# Mutations in a nanobody directed at a Ruthgordonvirinae head-to-tail connector protein

The binder covered a patch of the Ruthgordonvirinae head-to-tail connector protein formed by a helix, a strand and neighbouring loops, with hydrophobic side chains bordered by charged ones. All structures and binding outcomes were computed rather than measured, and the predictions may be mistaken.

Target sequence: MNETKTKTRTVEQFEVRSRIMPDPLQVETIDQVKRFAEAAAEFGGVRVRRRVVTVTETEWEAFELDQP

Starting nanobody: QVQLQESGGGLVQAGGSLRLSCAASGGLRSMVNVAWFRQAPGKAREFAAGINYIYDTTDYEDSVKGRFTISRDNAKNTMYLQMNSLKPEDTAVYYCAAGRLGRFGRVSREESYNYWGKGTQVTVSS

Backbone model:
Amino acid sequence: MNETKTKTRTVEQFEVRSRIMPDPLQVETIDQVKRFAEAAAEFGGVRVRRRVVTVTETEWEAFELDQP
Amino acid sequence: QVQLQESGGGLVQAGGSLRLSCAASGGLRSMVNVAWFRQAPGKAREFAAGINYIYDTTDYEDSVKGRFTISRDNAKNTMYLQMNSLKPEDTAVYYCAAGRLGRFGRVSREESYNYWGKGTQVTVSS
């Protein structure tokens, strides 16, 4: 039986932005978003984008390199 | 405007301990970086310890790792530097510093800070 073992997990990603910064900041947790929002409050607040990334990993397996 | 005021400096024997405090008028909650810098006689001011509040990470200059601990208490609008196992080479003026979001950068860089205290002298005798 040919069975591929995989592991799948989800990871949240957040992008936070304040008008005082030229670029948004990438953060990983809602707590980090909240800390950024606290710092940004005096500058007109925070804009937040969220995405969920699904990561699927296969097991390591032998691989034969073709030589020229 | 935020004003920073250091306290707790003084004379201490080698091997001793000292705790510096830095009170922030106007609050610390909006500060993304807080740090202590120090300037020994005849030397440039250099980073000693700092906190990035967004990532909740700390950084230390190599010569103070394991001996110094930086902390902040947002409820009291105060940051601290606990200095243990003090050596004569730790003798310096210690400055607290804080940076708002618009100065977001590496915690060890002076450019990351908008506000600076006036400094407090720490003298470690042999």
């Amino acid at each position: 039986m040919n069975e591929t073992k995989t592991k799948t997990r989800t990871v949240e990603q957040f992008e936070v932005r304040s008008r005082i910064m030229p670029d948004p900041l990438q953060v990983e947790t809602i707590d980090q978003v909240k800390r950024f929002a606290e710092a940004a409050a005096e500058f007109g607040g925070v804009r937040v984008r969220r995405r969920v990334v699904t990561v699927t990993e296969t097991e390591w397996e032998a691989f034969e390199l073709d030589q020229p | 405007q935020v004003q920073l005021q250091e306290s707790g400096g003084g004379l201490v024997q080698a091997g001793g301990s000292l705790r510096l405090s830095c009170a922030a008028s106007g609050g610390l909650r909006s500060m993304v970086n807080v740090a202590w810098f120090r300037q020994a006689p005849g030397k440039a001011r250099e980073f000693a310890a700092g906190i990035n509040y967004i990532y909740d990470t700390t950084d230390y200059e190599d010569s103070v790792k394991g001996r110094f601990t930086i902390s902040r208490d947002n409820a009291k609008n105060t940051m601290y530097l606990q200095m243990n196992s003090l050596k004569p080479e730790d003798t310096a003026v210690y400055y607290c510093a804080a940076g708002r979001l618009g100065r977001f950068g590496r915690v060890s860089r002076e450019e990351s800070y908008n506000y600076w205290g006036k400094g407090t002298q720490v003298t470690v005798s042999s």

Residues are numbered sequentially along each chain, without an antibody numbering scheme. In the starting model, the binder's Arg29 in CDR1 lay against Glu38 of the target helix. Tyr53, Ile54 and Tyr55 in CDR2 spanned the target's helix and strand, while Arg100, Leu101 and Phe104 in CDR3 covered the adjoining surface around its Met21 and Phe43. Each design was made from, and compared with, the best design so far. All mutations were in the binder.

Design 1. The L101M form was predicted to grip the target less tightly. Leu101 had nestled among the target's Ile20, Met21, Phe36, Ala40 and Phe43, whereas the methionine variant could not be placed reliably. Both residues are hydrophobic, so leucine's branched shape may have suited this site better than a longer, flexible chain.

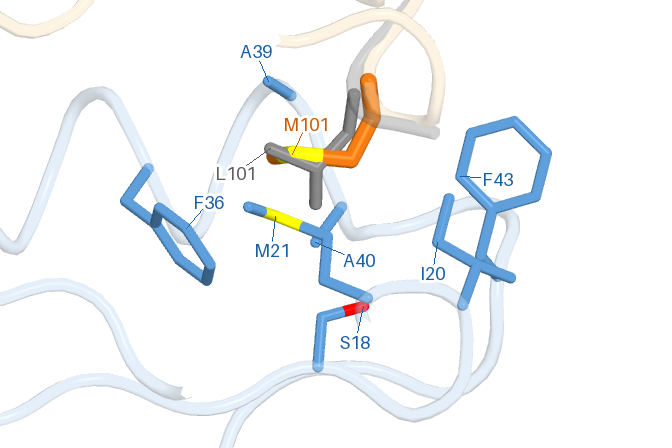
L101M near the target's Ile20, Met21, Phe36 and Phe43, with the old side chain gray, the new one orange and target residues blue. Each close-up shows one of several predicted models, with close polar atoms joined by dashes; the description keeps to bonds found in a majority of the models.

Design 2. The predicted effect of I54Q was, in short, much worse binding. Ile54 had rested against the target's Arg35 and Phe36, with a backbone hydrogen bond to Arg35. Glutamine yielded no dependable binding mode, perhaps because its polar amide was a poor partner for the phenylalanine ring.

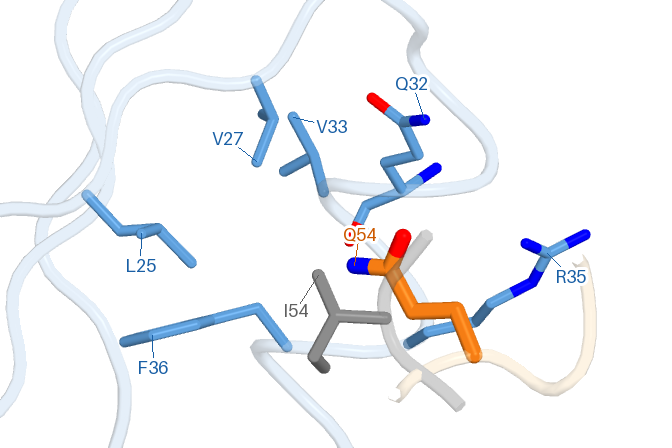
I54Q, overlaid on the earlier design's pose, near the target's Arg35 and Phe36.

Design 3. With Y55F in place, the binder was predicted to match the best design so far. Tyr55 had hydrogen-bonded to the backbone of the target's Gln26 and leaned on Val27. Phenylalanine lost that bond but touched both Leu25 and Val27, suggesting that the hydroxyl was dispensable or offset by the added contact. Tyr55 was retained.

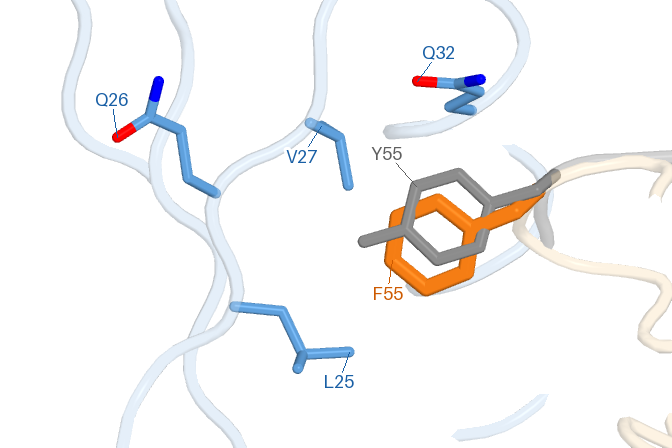
Y55F beside the target's Leu25, Gln26 and Val27.

Design 4. The computed outcome for I54H with D56E was a large loss. Ile54 had occupied the surface of the target's Arg35 and Phe36, while Asp56 had only grazed Arg35. The variant's position on the target was uncertain. Replacing the more engaged Ile54 seemed the likelier cause, although the mutations were not separated.

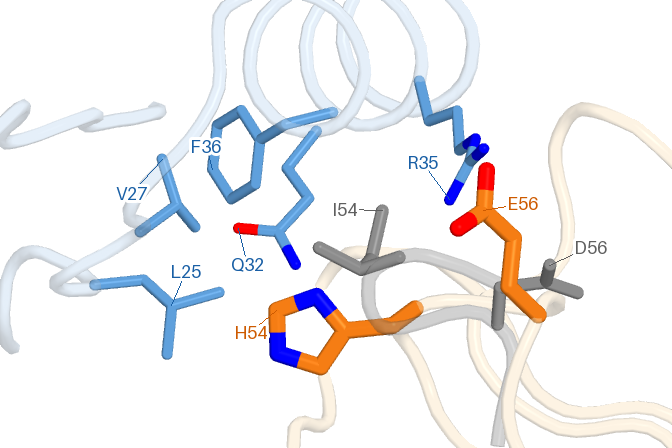
I54H and D56E, overlaid on the earlier design's pose, near the target's Gln32, Arg35 and Phe36.

Design 5. The predicted effect of R100K was stronger binding. Like arginine, lysine lay against the target's Glu42 and Phe43 and formed a salt bridge with Glu42. The positive charge was preserved, but the unchanged contacts did not explain the gain. R100K was carried forward.

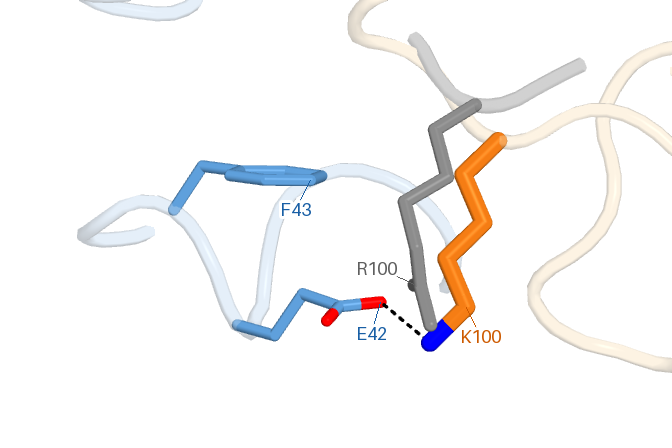
R100K beside the target's Glu42 and Phe43.

Design 6. The form carrying S30W and Y53D was predicted to hold the target far less tightly. Ser30 had skimmed the target's Glu38, Ala39 and Glu42, and Tyr53 had rested on Arg35. No reliable complex emerged. Tryptophan may have crowded the helix, or aspartate may have traded a useful ring for a charge repelled by Glu38.

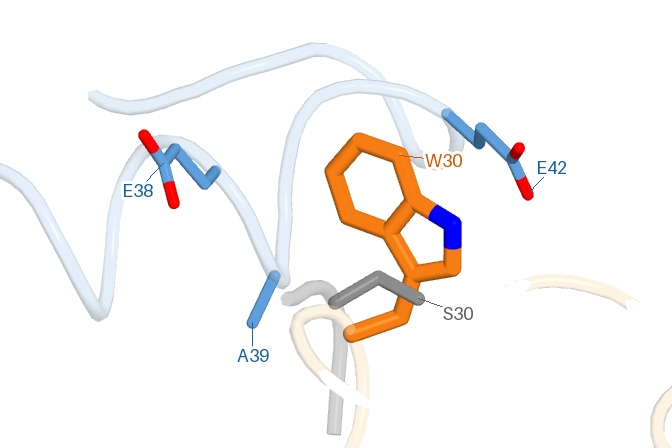
S30W near the target's Glu38, Ala39 and Glu42.

Design 7. The computed verdict on Y53W with I54L was much worse binding. The original residues had both contacted the target's Arg35, and Ile54 also Phe36, but the variant had no well-defined placement. Since aromatic and aliphatic character were conserved, size or branching may have mattered at either position.

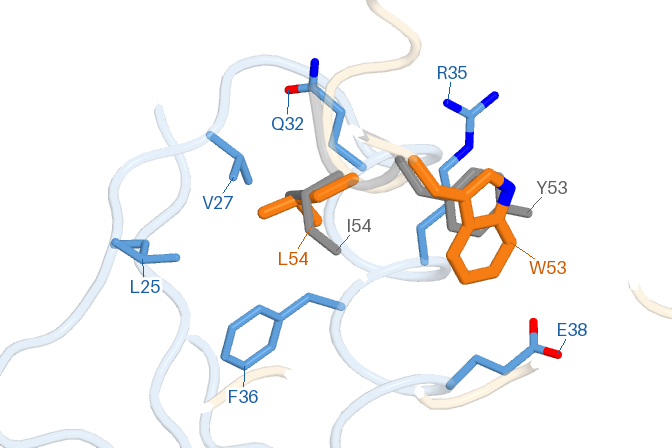
Y53W and I54L near the target's Arg35, Phe36 and Glu38.

Design 8. With M31A and I54V in place, the binder was predicted to underperform the best design so far. Neither methionine nor alanine at position 31 touched the target consistently. Val54 kept the target's Phe36 but lost both the side-chain contact and the backbone hydrogen bond with Arg35. Elsewhere, the binder's Tyr53 gained a hydrogen bond to Glu38, and its Asp56 settled against Arg35 in a salt bridge. These polar gains apparently did not compensate.

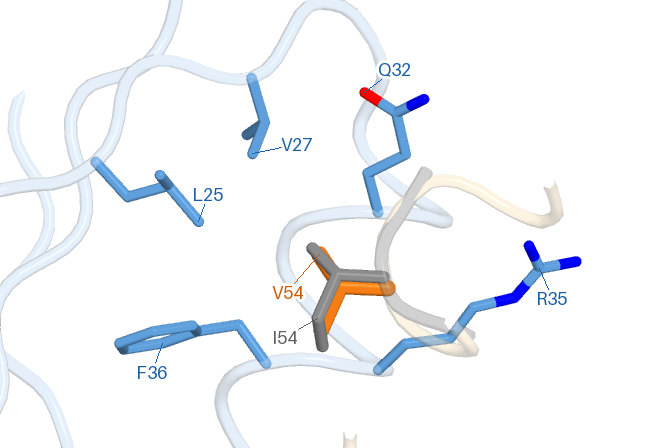
I54V beside the target's Arg35 and Phe36.

Design 9. The modelled outcome for Y55S was a large loss. Serine gave up tyrosine's contacts with the target's Gln26 and Val27 and only brushed Gln32. The binder's Tyr53 gained a backbone hydrogen bond to Arg35, but its Arg29 lost contact with Glu38. Given that phenylalanine had been tolerated, the missing ring was the probable cause.

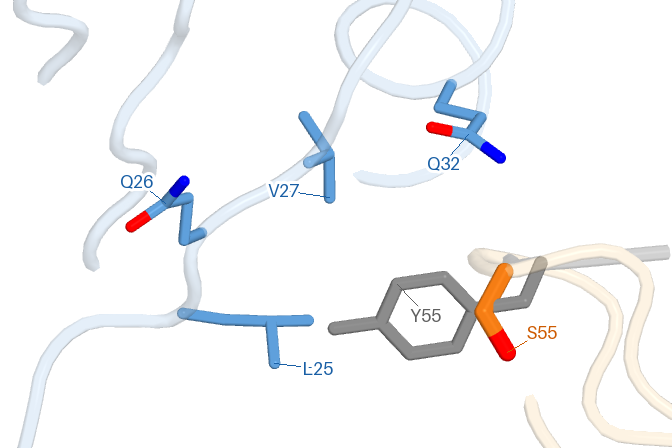
Y55S near the target's Gln26, Val27 and Gln32.

Design 10. The expected effect of R29E with L101T was much weaker binding. Arg29 had lain against the target's Glu38, and Leu101 had filled its hydrophobic site, by now also touching Ala39. The variant could not be positioned with confidence. Placing like charges together and putting a small polar residue in a hydrophobic site were both plausible causes.

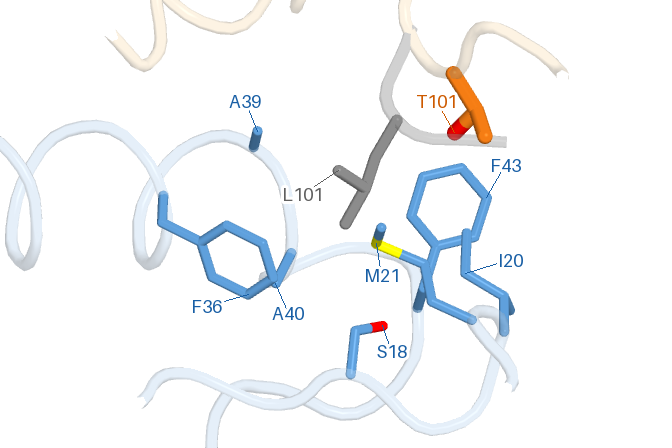
L101T, overlaid on the earlier design's pose, near the target's Ile20, Met21, Phe36 and Phe43.

Design 11. The form carrying S30T and Y53H was predicted to grip the target more tightly. Thr30 made firm contact with the target's Glu38, which serine had only skimmed. His53 kept the contact with Arg35 and added a backbone hydrogen bond to it. An extra methyl group and a smaller ring may have seated the binder closer to the helix, although neither mutation could be credited alone. Both were carried forward.

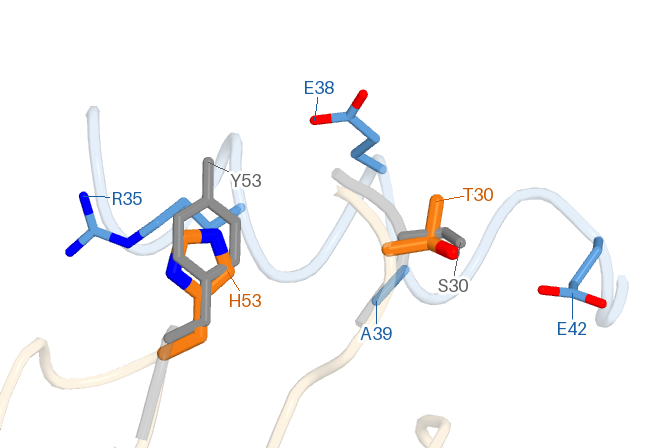
S30T and Y53H beside the target's Arg35 and Glu38.

Design 12. For I54V alone, the prediction was, put briefly, far worse binding. Valine retained the backbone hydrogen bond to the target's Arg35 and the contact with Phe36, but its side chain no longer rested on Arg35. Valine is one carbon shorter than isoleucine, so close filling of this site appeared to matter even with the hydrogen bond intact.

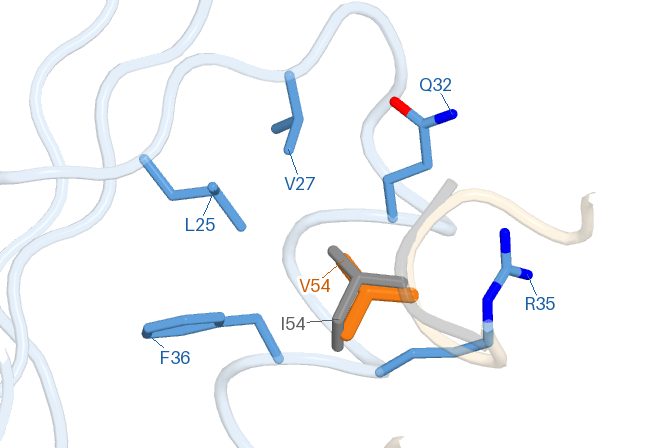
I54V next to the target's Gln32, Arg35 and Phe36.

Design 13. With I54E in place, the binder was predicted to fall far short of the best design so far. Isoleucine's contacts with the target's Arg35 and Phe36 gave way to an uncertain binding mode. Although glutamate could in principle pair with Arg35, a charge beside Phe36 probably could not replace a close hydrophobic fit.

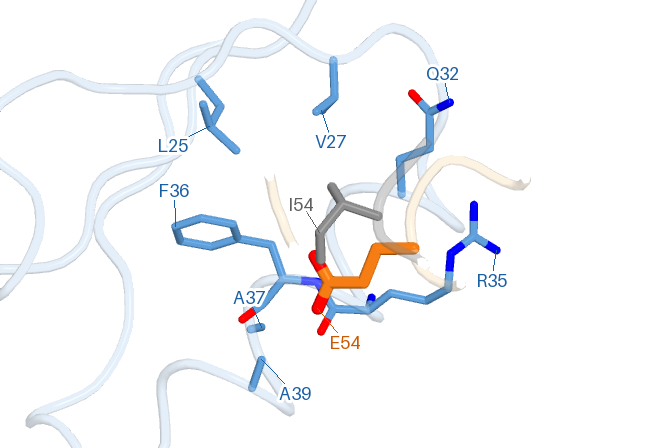
I54E, overlaid on the earlier design's pose, near the target's Arg35, Phe36 and Ala39.

Design 14. The computed outcome for I54S was a large loss. No trustworthy arrangement replaced the one in which Ile54 had met the target's Arg35 and Phe36. Serine, being small and polar, presumably left that surface poorly covered.

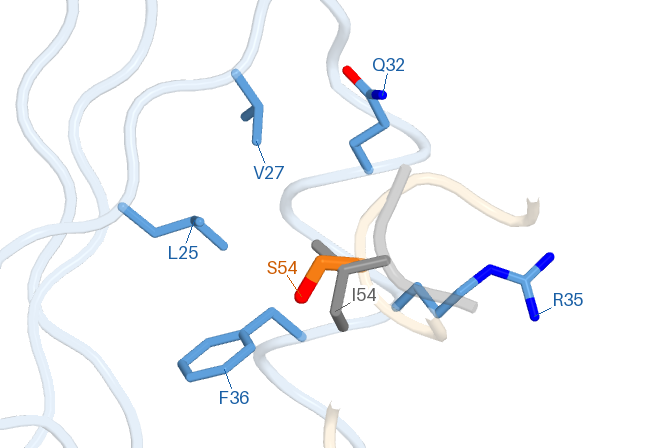
I54S near the target's Val27, Arg35 and Phe36.

Design 15. The predicted effect of G102M with F104Y was stronger binding. Gly102 had made only glancing contact with the target's Ile20, whereas methionine reached Phe43. Tyr104 lay against Met21 and Leu25, as phenylalanine had. The added hydrophobic contact with Phe43 was the more evident explanation, but neither mutation was tested alone. Both were carried forward.

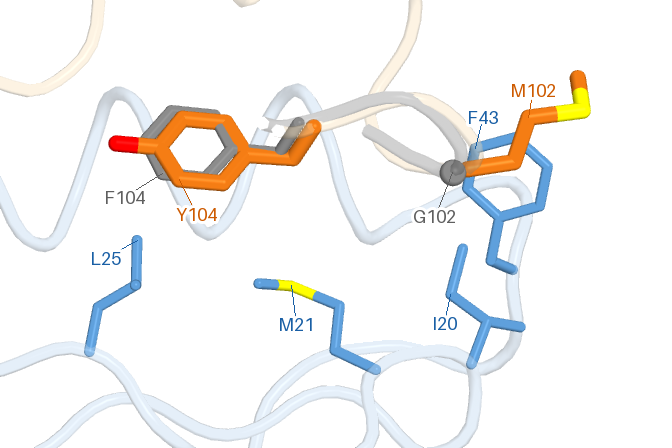
G102M and F104Y beside the target's Ile20, Met21, Leu25 and Phe43.

Design 16. The form carrying I54S and K100R was predicted to hold the target far less tightly. Ile54 had engaged the target's Arg35 and Phe36, and Lys100 its Glu42 and Phe43, but the variant lacked a credible placement. Each mutation restaged an earlier unfavorable choice, and the large predicted loss with I54S alone suggested that it could account for this result.

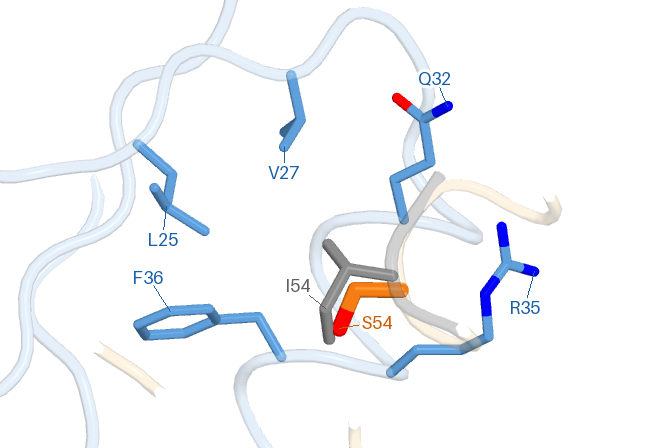
I54S, overlaid on the earlier design's pose, near the target's Arg35 and Phe36.

Design 17. The computed verdict on Y55S in this background was, in a word, worse. Serine again lost the target's Gln26 and Val27, this time forming a backbone hydrogen bond to Gln32. The penalty was milder than in design 9, possibly owing to that bond or the intervening mutations, but the ring still appeared preferable.

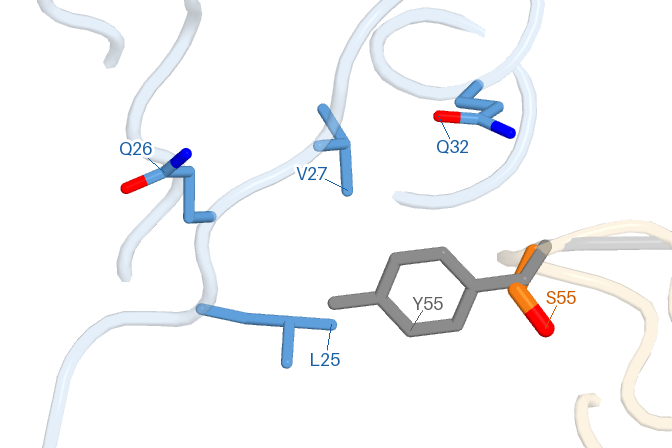
Y55S beside the target's Leu25, Gln26, Val27 and Gln32.

Design 18. With H53N and L101I in place, the binder was predicted to bind much more weakly than the best design so far. Asn53 lost the backbone hydrogen bond to the target's Arg35 and scarcely reached that residue. Ile101 kept most of leucine's contacts but not Met21, and the binder's Lys100 no longer rested against Glu42. The missing ring, the altered branching or both may have loosened the fit.

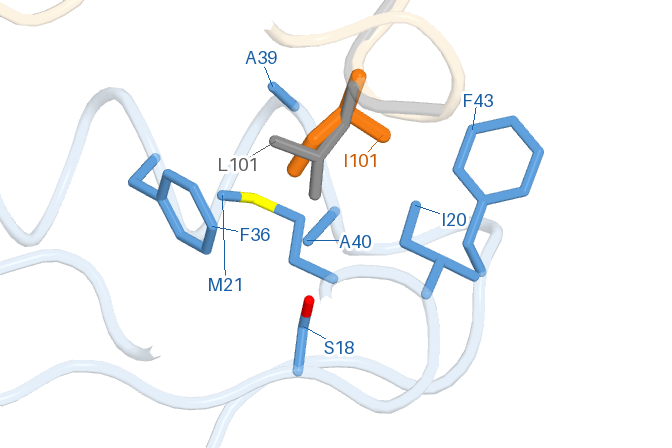
L101I among the target's Ile20, Met21, Phe36 and Phe43.

The best design overall was design 15, which carried S30T, Y53H, R100K, G102M and F104Y. It was predicted to bind far better than the starting nanobody, with moderate confidence in the modelled interface.

Final nanobody: QVQLQESGGGLVQAGGSLRLSCAASGGLRTMVNVAWFRQAPGKAREFAAGINHIYDTTDYEDSVKGRFTISRDNAKNTMYLQMNSLKPEDTAVYYCAAGKLMRYGRVSREESYNYWGKGTQVTVSS

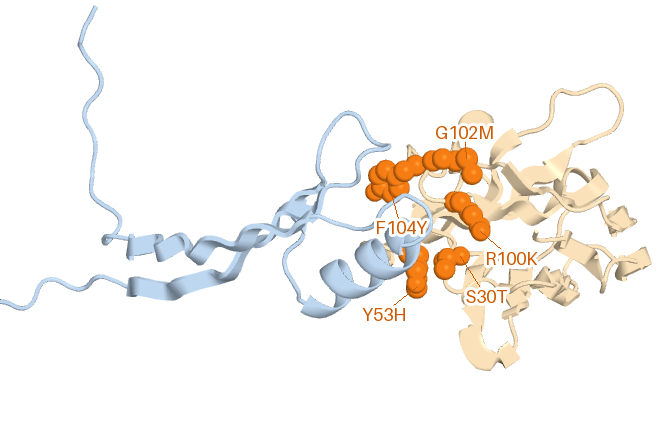
The final complex, with the target pale blue, the binder pale orange and side chains that differ from the start shown as orange spheres.

The predictions favored a binder with two closely fitted aliphatic residues: Ile54 against the target's Arg35 and Phe36, and Leu101 among its Ile20, Met21, Phe36, Ala39, Ala40 and Phe43. Around them, they favored rings, with His53 on the target's Arg35, tyrosine or phenylalanine at position 55 on Val27, and Tyr104 on Met21 and Leu25. Positive charges suited the acidic border, where the binder's Arg29 and Lys100 formed salt bridges with Glu38 and Glu42, respectively. Thr30 beside the helix and Met102 on Phe43 were also favored, each as part of a pair of mutations. The predictions argued against removing the ring at position 55 and, less directly, against acidic residues or great bulk near the target's Glu38. Above all, they argued against replacing Ile54 or Leu101, since every design that did so fared worse, even with a similar hydrophobic side chain.